# Editing a minibinder against a DUF1853 protein

The starting design is an 87-residue minibinder that rests mainly its second and third helices against a DUF1853 domain-containing protein from Neisseriaceae.

Target: MNYALDALWWKLTDRPVRDLAALLTAPPLWASGCELGVRQLLGERGFRYLLDLDADPQPLADYLAEHAPFAHRLGLYAEHLLAFWFNHAPHAELYAHNLPVVSDGLTLGAADFVASLNGKLYHIELACKYYGSANGRLDDMCGLNRSDRMADKGAKLPQQLMLLKLSDGLKTLKNNGLQFDDLQPASIVRGIGFFPPNTAPEPPLNPHGWHGLYLTDWREYPFDNPNARFYKIGRMDYLAPARVSETETLTTDAVTQISDGLIAVLEHRPDGFWHEVLRIMKTEAV

Starting design: MTREEALEIVRRESKLVTKRVVKESLDAGYTKQQASTLNYLAVASMAENISIAKGDKDDKVLDAAEELHDEVHRFFEAEFDREAAKR

The predicted pose of the binder on its target:
Amino acid sequence: MNYALDALWWKLTDRPVRDLAALLTAPPLWASGCELGVRQLLGERGFRYLLDLDADPQPLADYLAEHAPFAHRLGLYAEHLLAFWFNHAPHAELYAHNLPVVSDGLTLGAADFVASLNGKLYHIELACKYYGSANGRLDDMCGLNRSDRMADKGAKLPQQLMLLKLSDGLKTLKNNGLQFDDLQPASIVRGIGFFPPNTAPEPPLNPHGWHGLYLTDWREYPFDNPNARFYKIGRMDYLAPARVSETETLTTDAVTQISDGLIAVLEHRPDGFWHEVLRIMKTEAV
Amino acid sequence: MTREEALEIVRRESKLVTKRVVKESLDAGYTKQQASTLNYLAVASMAENISIAKGDKDDKVLDAAEELHDEVHRFFEAEFDREAAKR
Repeated sequence: MNYALDALWWKLTDRPVRDLAALLTAPPLWASGCELGVRQLLGERGFRYLLDLDADPQPLADYLAEHAPFAHRLGLYAEHLLAFWFNHAPHAELYAHNLPVVSDGLTLGAADFVASLNGKLYHIELACKYYGSANGRLDDMCGLNRSDRMADKGAKLPQQLMLLKLSDGLKTLKNNGLQFDDLQPASIVRGIGFFPPNTAPEPPLNPHGWHGLYLTDWREYPFDNPNARFYKIGRMDYLAPARVSETETLTTDAVTQISDGLIAVLEHRPDGFWHEVLRIMKTEAV
Repeated sequence: MTREEALEIVRRESKLVTKRVVKESLDAGYTKQQASTLNYLAVASMAENISIAKGDKDDKVLDAAEELHDEVHRFFEAEFDREAAKR
């Protein structure tokens, strides 16, 4: 569980604002060597700004509507949440979003963001990954789409971080008026690793990351709380801990009918809503 | 509440929060960067809670926390380094 988001989460009610807060405050899933910290992302005013935005979320809603639909692409949705943040946060300025680097008519890739935070300039790459393993090994970690393997994606981020240091990347920066002497690569690595019971994440996974439980068989889940409620998390809702009304919750009997998906285990809280305290990646038995 | 009263409250309370966060973070094996994240959020949450509890309509406590942002972080760094050296 992300303790930082859990503390902030009690205060936030607007779903896109909750999603943005999760992207800004969640612990990284793995160590990139150049991860941006929450102090850098939020600055001195960011916490208060998120509370103010939650009270009046129309600016974020308008921004997202301008770029919708996201067509069930969680990464695209997350990119636009961060683009909004870099454009509107008091300590940030966005210079480019999704900047293509082209060599001889072929696109080599695209830089997610070029932005400043408190006057320091960054090339920022976002990764949002939800990977689980029945045995807890990195080699076996994959998403609900089992062709989406962590091993393949872990190699991609270093290449993405180097993109604007290549000769074609430098040319792209120059051609866009973005030729900065002190542009530094940085990452925002988000997501959840899902592991069997009593399994610790292995390096380079963050031991203090947001971790969940991997299940292939509901008989392995102890169901020892008779008041437990559950929620099947929609694909576009993965970013933040679930906050749902009682009518949206599932009983034990209902949740055991789900063969594949991300499931929130819920706790009733004083705001009258049910809040995620554990996330489960449920997959079909092979 | 005056600005000076709010600054005094935030200075005092943020130091108490920071000492607790540093101890707990070192006990849990957090890096300094990870502990810095927890401290930022704990101090911000503390300031918001105090603002509510005192009926701080002019947001003097929140303004004070923003003004003291770098001072609070410098205290965190010193406290983390001091406590880590004891271990």

On helix 2, the binder's Tyr40, Leu41 and Ala44 cover a hydrophobic patch around the target's Val38 and Phe47. Acidic residues in and just before helix 3 pair with the target's Arg39, Arg45 and Arg48. However believable they look, all structures and outcomes here are computed, not measured. Each mutant is made from, and compared with, the best design so far, called the current lead.

## Mutant 1

Q: Could you check whether A28G gives the target a stronger partner than the starting design?

A: No, an equivalent one is predicted, so Ala28 stays. In helix 1, its backbone hydrogen-bonds to the target's His208, which glycine only grazes. That bond apparently contributes little.

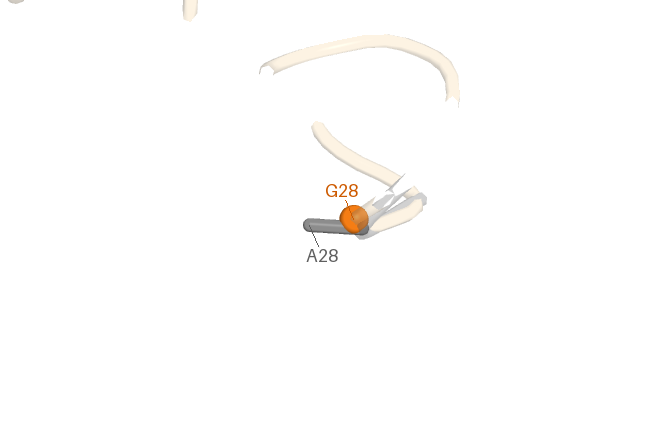
A28G, with the old side chain gray and the new residue orange; target residues, blue in other close-ups, are too distant to be drawn. Dashes in these pictures mark polar contacts in a single prediction; a bond that most other predictions lack is treated as absent in the text.

## Mutant 2

Q: Should I expect E48K with D63K to boost binding?

A: No, expect a steep decline, and neither edit is kept. Binder position 48 leaves the target's Leu51 for Pro270, position 63 loses its salt bridge to the target's Arg48, and the binder sits differently. Adding lysines opposite a positively charged surface may cause repulsion, though this mutant cannot apportion the blame.

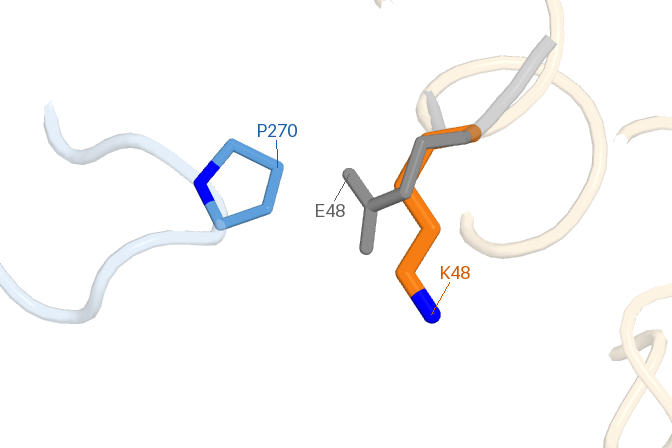
E48K and the target's Pro270, with the two binders superimposed.

## Mutant 3

Q: If the binder carried Y40W and D59Y, would its binding get stronger?

A: No, it is predicted to weaken greatly, and both are dropped. The binder's Tyr40 nestles among the target's Val38, Arg39, Leu42 and Gly43, while its loop residue Asp59 pairs with the target's Arg48. The mutant cannot be placed reliably, so crowding by tryptophan and the lost charge are only possible causes.

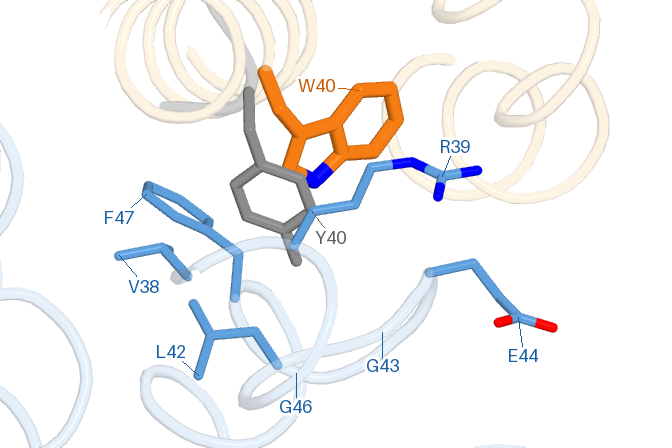
Y40W overlaid on the earlier pose, beside target residues including Val38, Arg39, Leu42 and Phe47.

## Mutant 4

Q: Do Q33V and D59Y give the target a stronger partner than the current lead?

A: No, a much weaker one is predicted, and the lead stands. In helix 2, valine cannot replace Gln33's hydrogen bond to the backbone of the target's Glu35. The binder's Tyr59 merely brushes the target's Arg48, with no salt bridge, and its Leu41 loses the target's Val38. Either edit could be responsible.

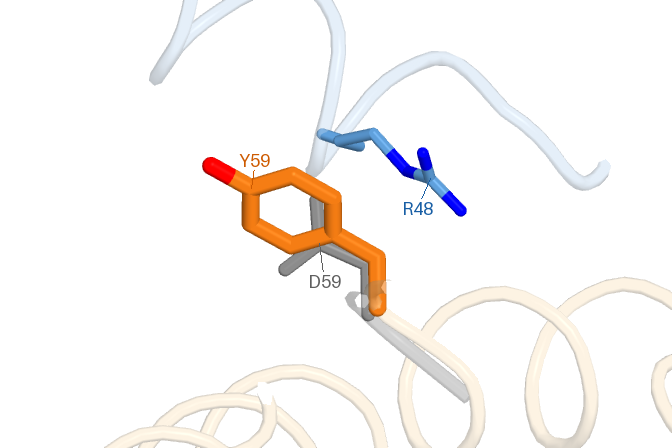
D59Y beside the target's Arg48.

## Mutant 5

Q: Should I expect L38R to boost binding?

A: Yes, a boost is predicted, and L38R joins the current lead. Leu38, in helix 2, has no lasting contact with the target, whereas arginine lies against the target's Tyr3. Its long reach and flat, positively charged tip plausibly suit that aromatic ring.

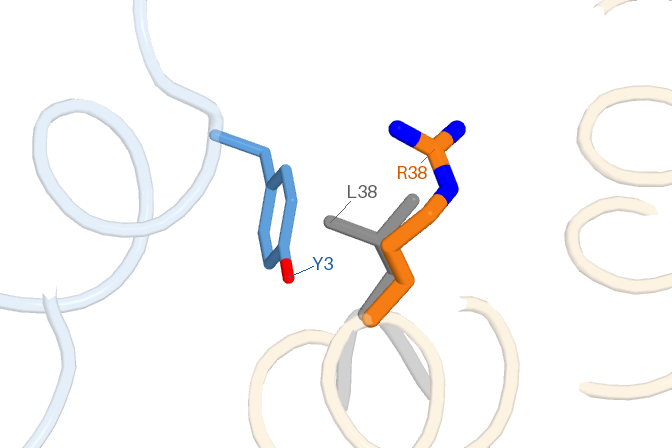
L38R beside the target's Tyr3.

## Mutant 6

Q: If the binder carried D63K, would its binding get stronger?

A: No, modelled binding stays about the same, so Asp63 remains. The lysine in helix 3 touches the target's Arg48 despite their like charges, and salt bridges from binder positions 59, 63 and 66 are lost. New contacts from the binder's Glu48 to the target's Lys11 and Phe47 may compensate. This suggests that mutant 2 suffers from E48K or from the combination.

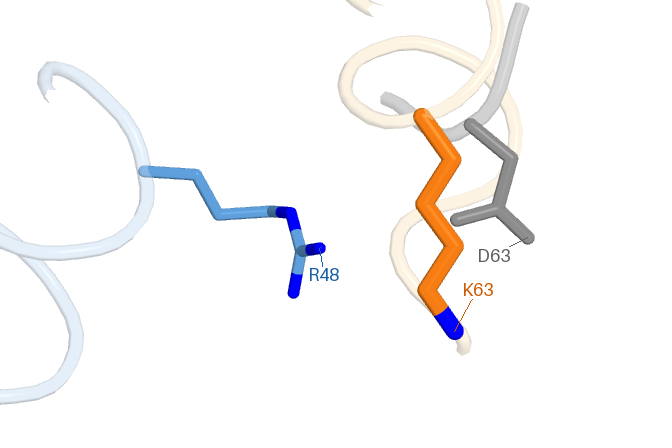
D63K beside the target's Arg48.

## Mutant 7

Q: Could you check whether A44Y gives the target a stronger partner?

A: Yes, a stronger partner is predicted, and A44Y is carried forward. Like alanine, this helix 2 tyrosine touches the target's Phe47, but it also hydrogen-bonds to the backbone of the target's Glu44. A ring with a polar tip seems to suit the edge of the hydrophobic patch, outweighing losses that include the binder's Tyr40 hydrogen bond to the target's Phe47 backbone.

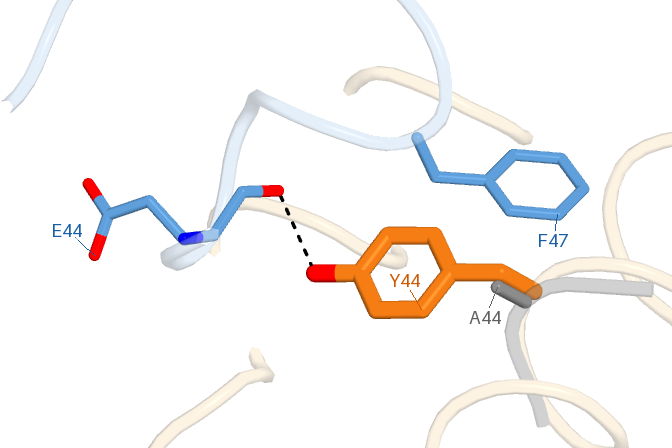
A44Y with the target's Glu44 and Phe47.

## Mutant 8

Q: Should I expect H69N to boost binding?

A: No, expect no real change, and His69 stays. In helix 3, asparagine preserves the hydrogen bond to the target's Arg39 and the contact with its Glu44, though it no longer leans on the arginine. The histidine ring appears dispensable.

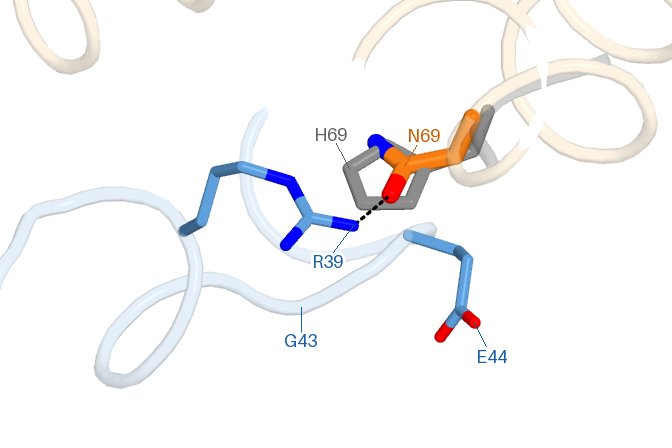
H69N with the target's Arg39, Gly43 and Glu44.

## Mutant 9

Q: If the binder carried Q34E, would it hold the target more tightly?

A: No, predicted binding is about the same, and the edit is set aside. Glutamine and glutamate are similar in shape, and both hydrogen-bond from helix 2 to the target's Asn206, so the added charge seems immaterial.

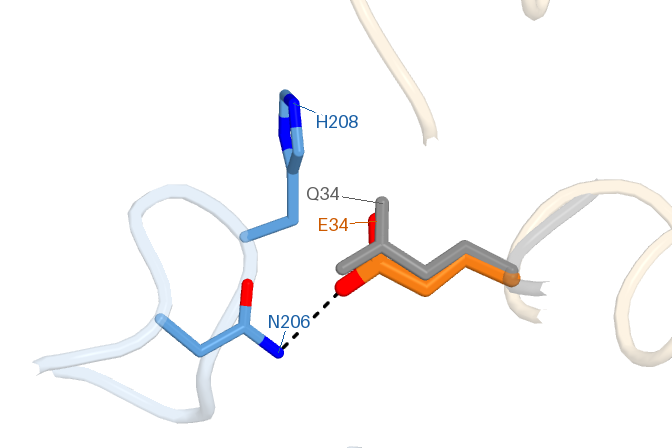
Q34E with the target's Asn206 and His208.

## Mutant 10

Q: Do Y40W and Y44N give the target a stronger partner than the current lead?

A: No, a far weaker one is predicted, so both tyrosines stay. The binder's Trp40 touches the target's Arg39 and Glu44, giving up Val38, Leu42, Phe47 and the hydrogen bond to the Gly43 backbone. The binder's Asn44 still meets the target's Phe47 but loses the bond to its Glu44 backbone. Both hydrophobic fit and backbone bonding probably suffer, and neither edit is isolated.

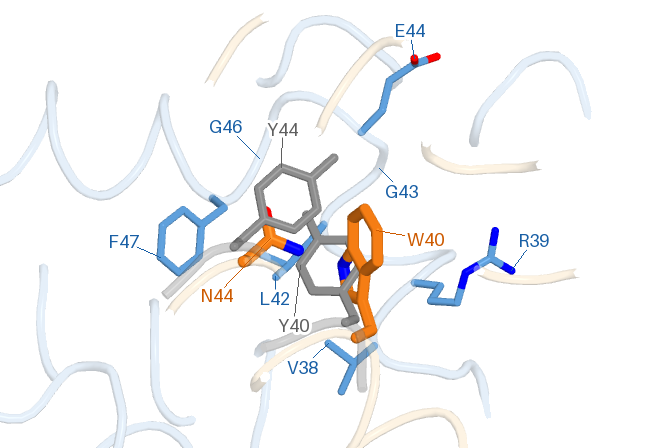
Y40W and Y44N with target residues including Val38, Arg39, Leu42, Gly43, Glu44 and Phe47.

## Mutant 11

Q: Should I expect Y30Q with S45Y to boost binding?

A: No, expect much the same binding, and neither is adopted. In the binder's loop, Gln30 rests on the target's His208 as tyrosine does. In helix 2, Tyr45 settles against the target's Ala7, which serine only skims, but the added contact brings no evident benefit.

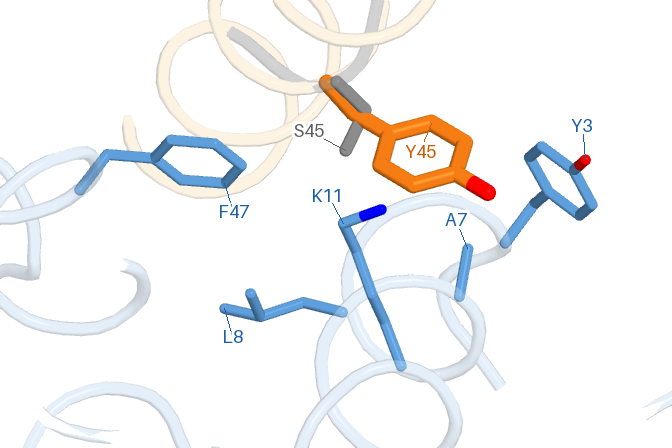
S45Y with the target's Tyr3, Ala7, Leu8, Lys11 and Phe47.

## Mutant 12

Q: If the binder carried Y30M and S45L, would its binding get stronger?

A: No, computed binding holds about level, and the current lead stands. The binder's Met30 keeps the contact with the target's His208, while its Leu45 reaches the target's Leu8, Lys11 and Phe47. The contacts do not explain why this broader coverage gains nothing.

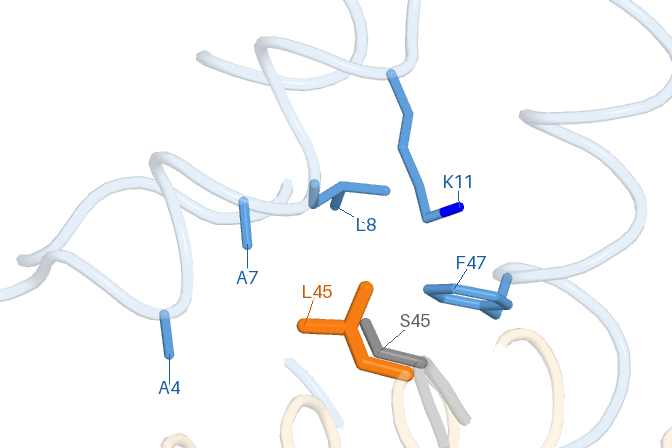
S45L with the target's Ala4, Ala7, Leu8, Lys11 and Phe47.

## Mutant 13

Q: Could you check whether E48L with E66D gives the target a stronger partner?

A: No, a weaker one is predicted, and both are dropped. The binder's Leu48 keeps the target's Leu51 and adds Lys11 and Phe47. In helix 3, the shorter Asp66 retains the salt bridge to the target's Arg48 but loses touch with Arg45. That loss, or removing an acid near the target's Lys11, may outweigh the extra hydrophobic contact.

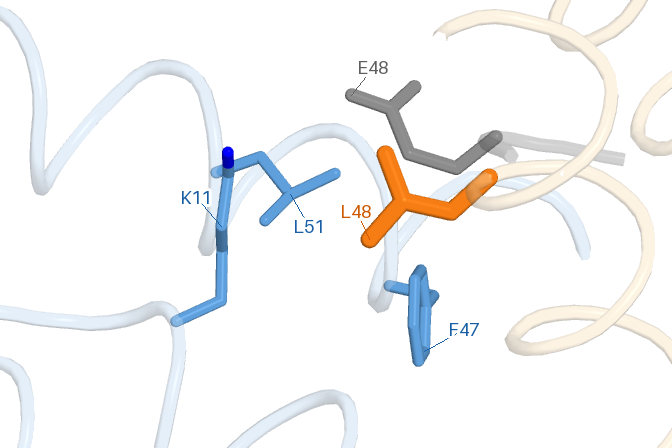
E48L with the target's Lys11, Phe47 and Leu51.

## Mutant 14

Q: Should I expect S45N to boost binding?

A: No, expect no appreciable change, and the binder keeps Ser45. Asparagine sits more fully against the target's Ala7 and Phe47, yet, as with tyrosine and leucine, filling this space seems to add little.

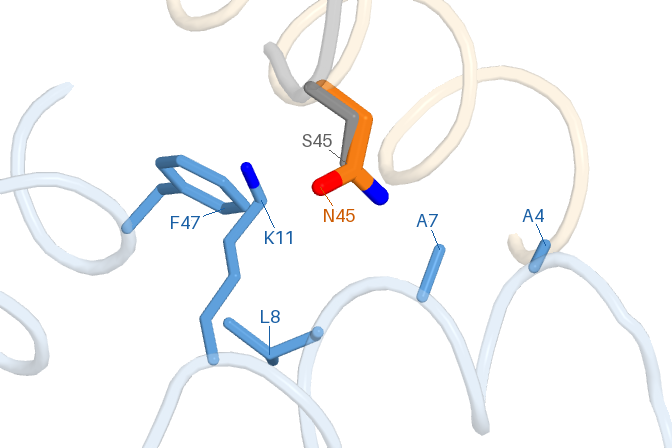
S45N with the target's Ala4, Ala7, Leu8, Lys11 and Phe47.

## Mutant 15

Q: If the binder carried T37N and E48D, would its binding get stronger?

A: Yes, it is predicted to strengthen, and both edits enter the current lead. In helix 2, Asn37 keeps threonine's contact with the target's Val38 and adds a hydrogen bond to its backbone. The binder's Asp48 leaves the target's Leu51 for a salt bridge with Lys11, a more natural partner for an acid. The binder's Ser45 also gains a hydrogen bond to the target's Ala7 backbone. Any of these may help, so neither edit earns sole credit.

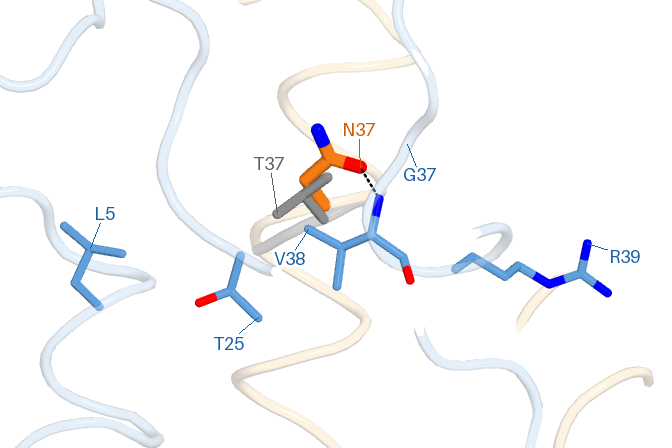
T37N with the target's Leu5, Thr25, Gly37, Val38 and Arg39.

## Mutant 16

Q: Does G29N give the target a stronger partner than the current lead?

A: No, an equivalent one is predicted, and Gly29 stays. This binder loop position hydrogen-bonds to the target's His208 through its backbone either way, which probably makes the side chain unimportant.

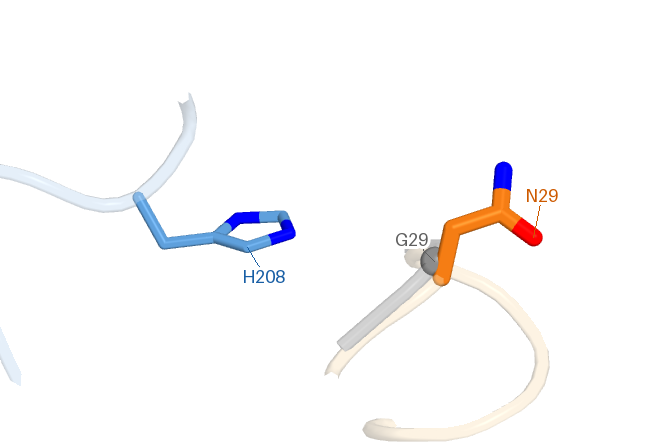
G29N beside the target's His208.

## What this target wants

The best design carries T37N, L38R, A44Y and E48D. It is predicted to bind far better than the start, with a confidently modelled interface.

Final design: MTREEALEIVRRESKLVTKRVVKESLDAGYTKQQASNRNYLAVYSMADNISIAKGDKDDKVLDAAEELHDEVHRFFEAEFDREAAKR

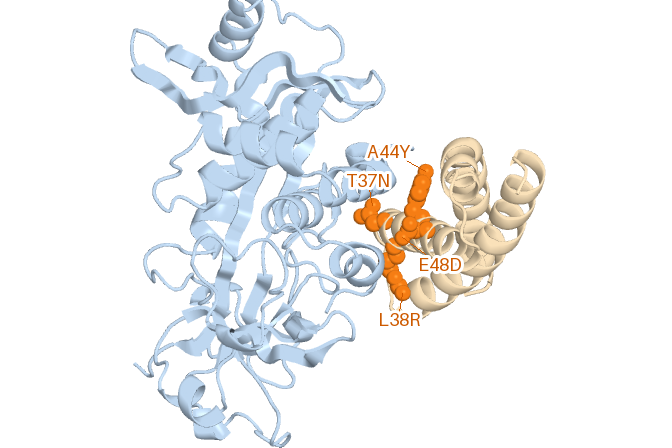
The final complex, with the target pale blue, the binder pale orange and the side chains that differ from the start as orange spheres.

The predictions favor a hydrophobic center on binder helix 2, with Tyr40, Leu41 and Tyr44 gathered around the target's Phe47. Polar tips on the binder's Asn37, Tyr40 and Tyr44 bond to the target's backbone at Val38, Gly43 and Glu44, respectively. At the edges, they favor arginine at binder position 38 against the target's Tyr3 and, alongside the Asn37 edit, a short acid at 48 facing the target's Lys11.

The binder's Asp59, Asp63, Glu66 and Asp70 complement the target's arginines, although position 63 tolerates a charge reversal. Binder positions 28, 29, 30, 34, 45 and 69 accept the replacements tried without predicted gain, so more contact is no guarantee of improvement. The predictions disfavor binders with tryptophan at 40, tyrosine at 59, or lysine or leucine at 48, though each appears only with a second edit, and Q33V, Y44N and E66D share the suspicion.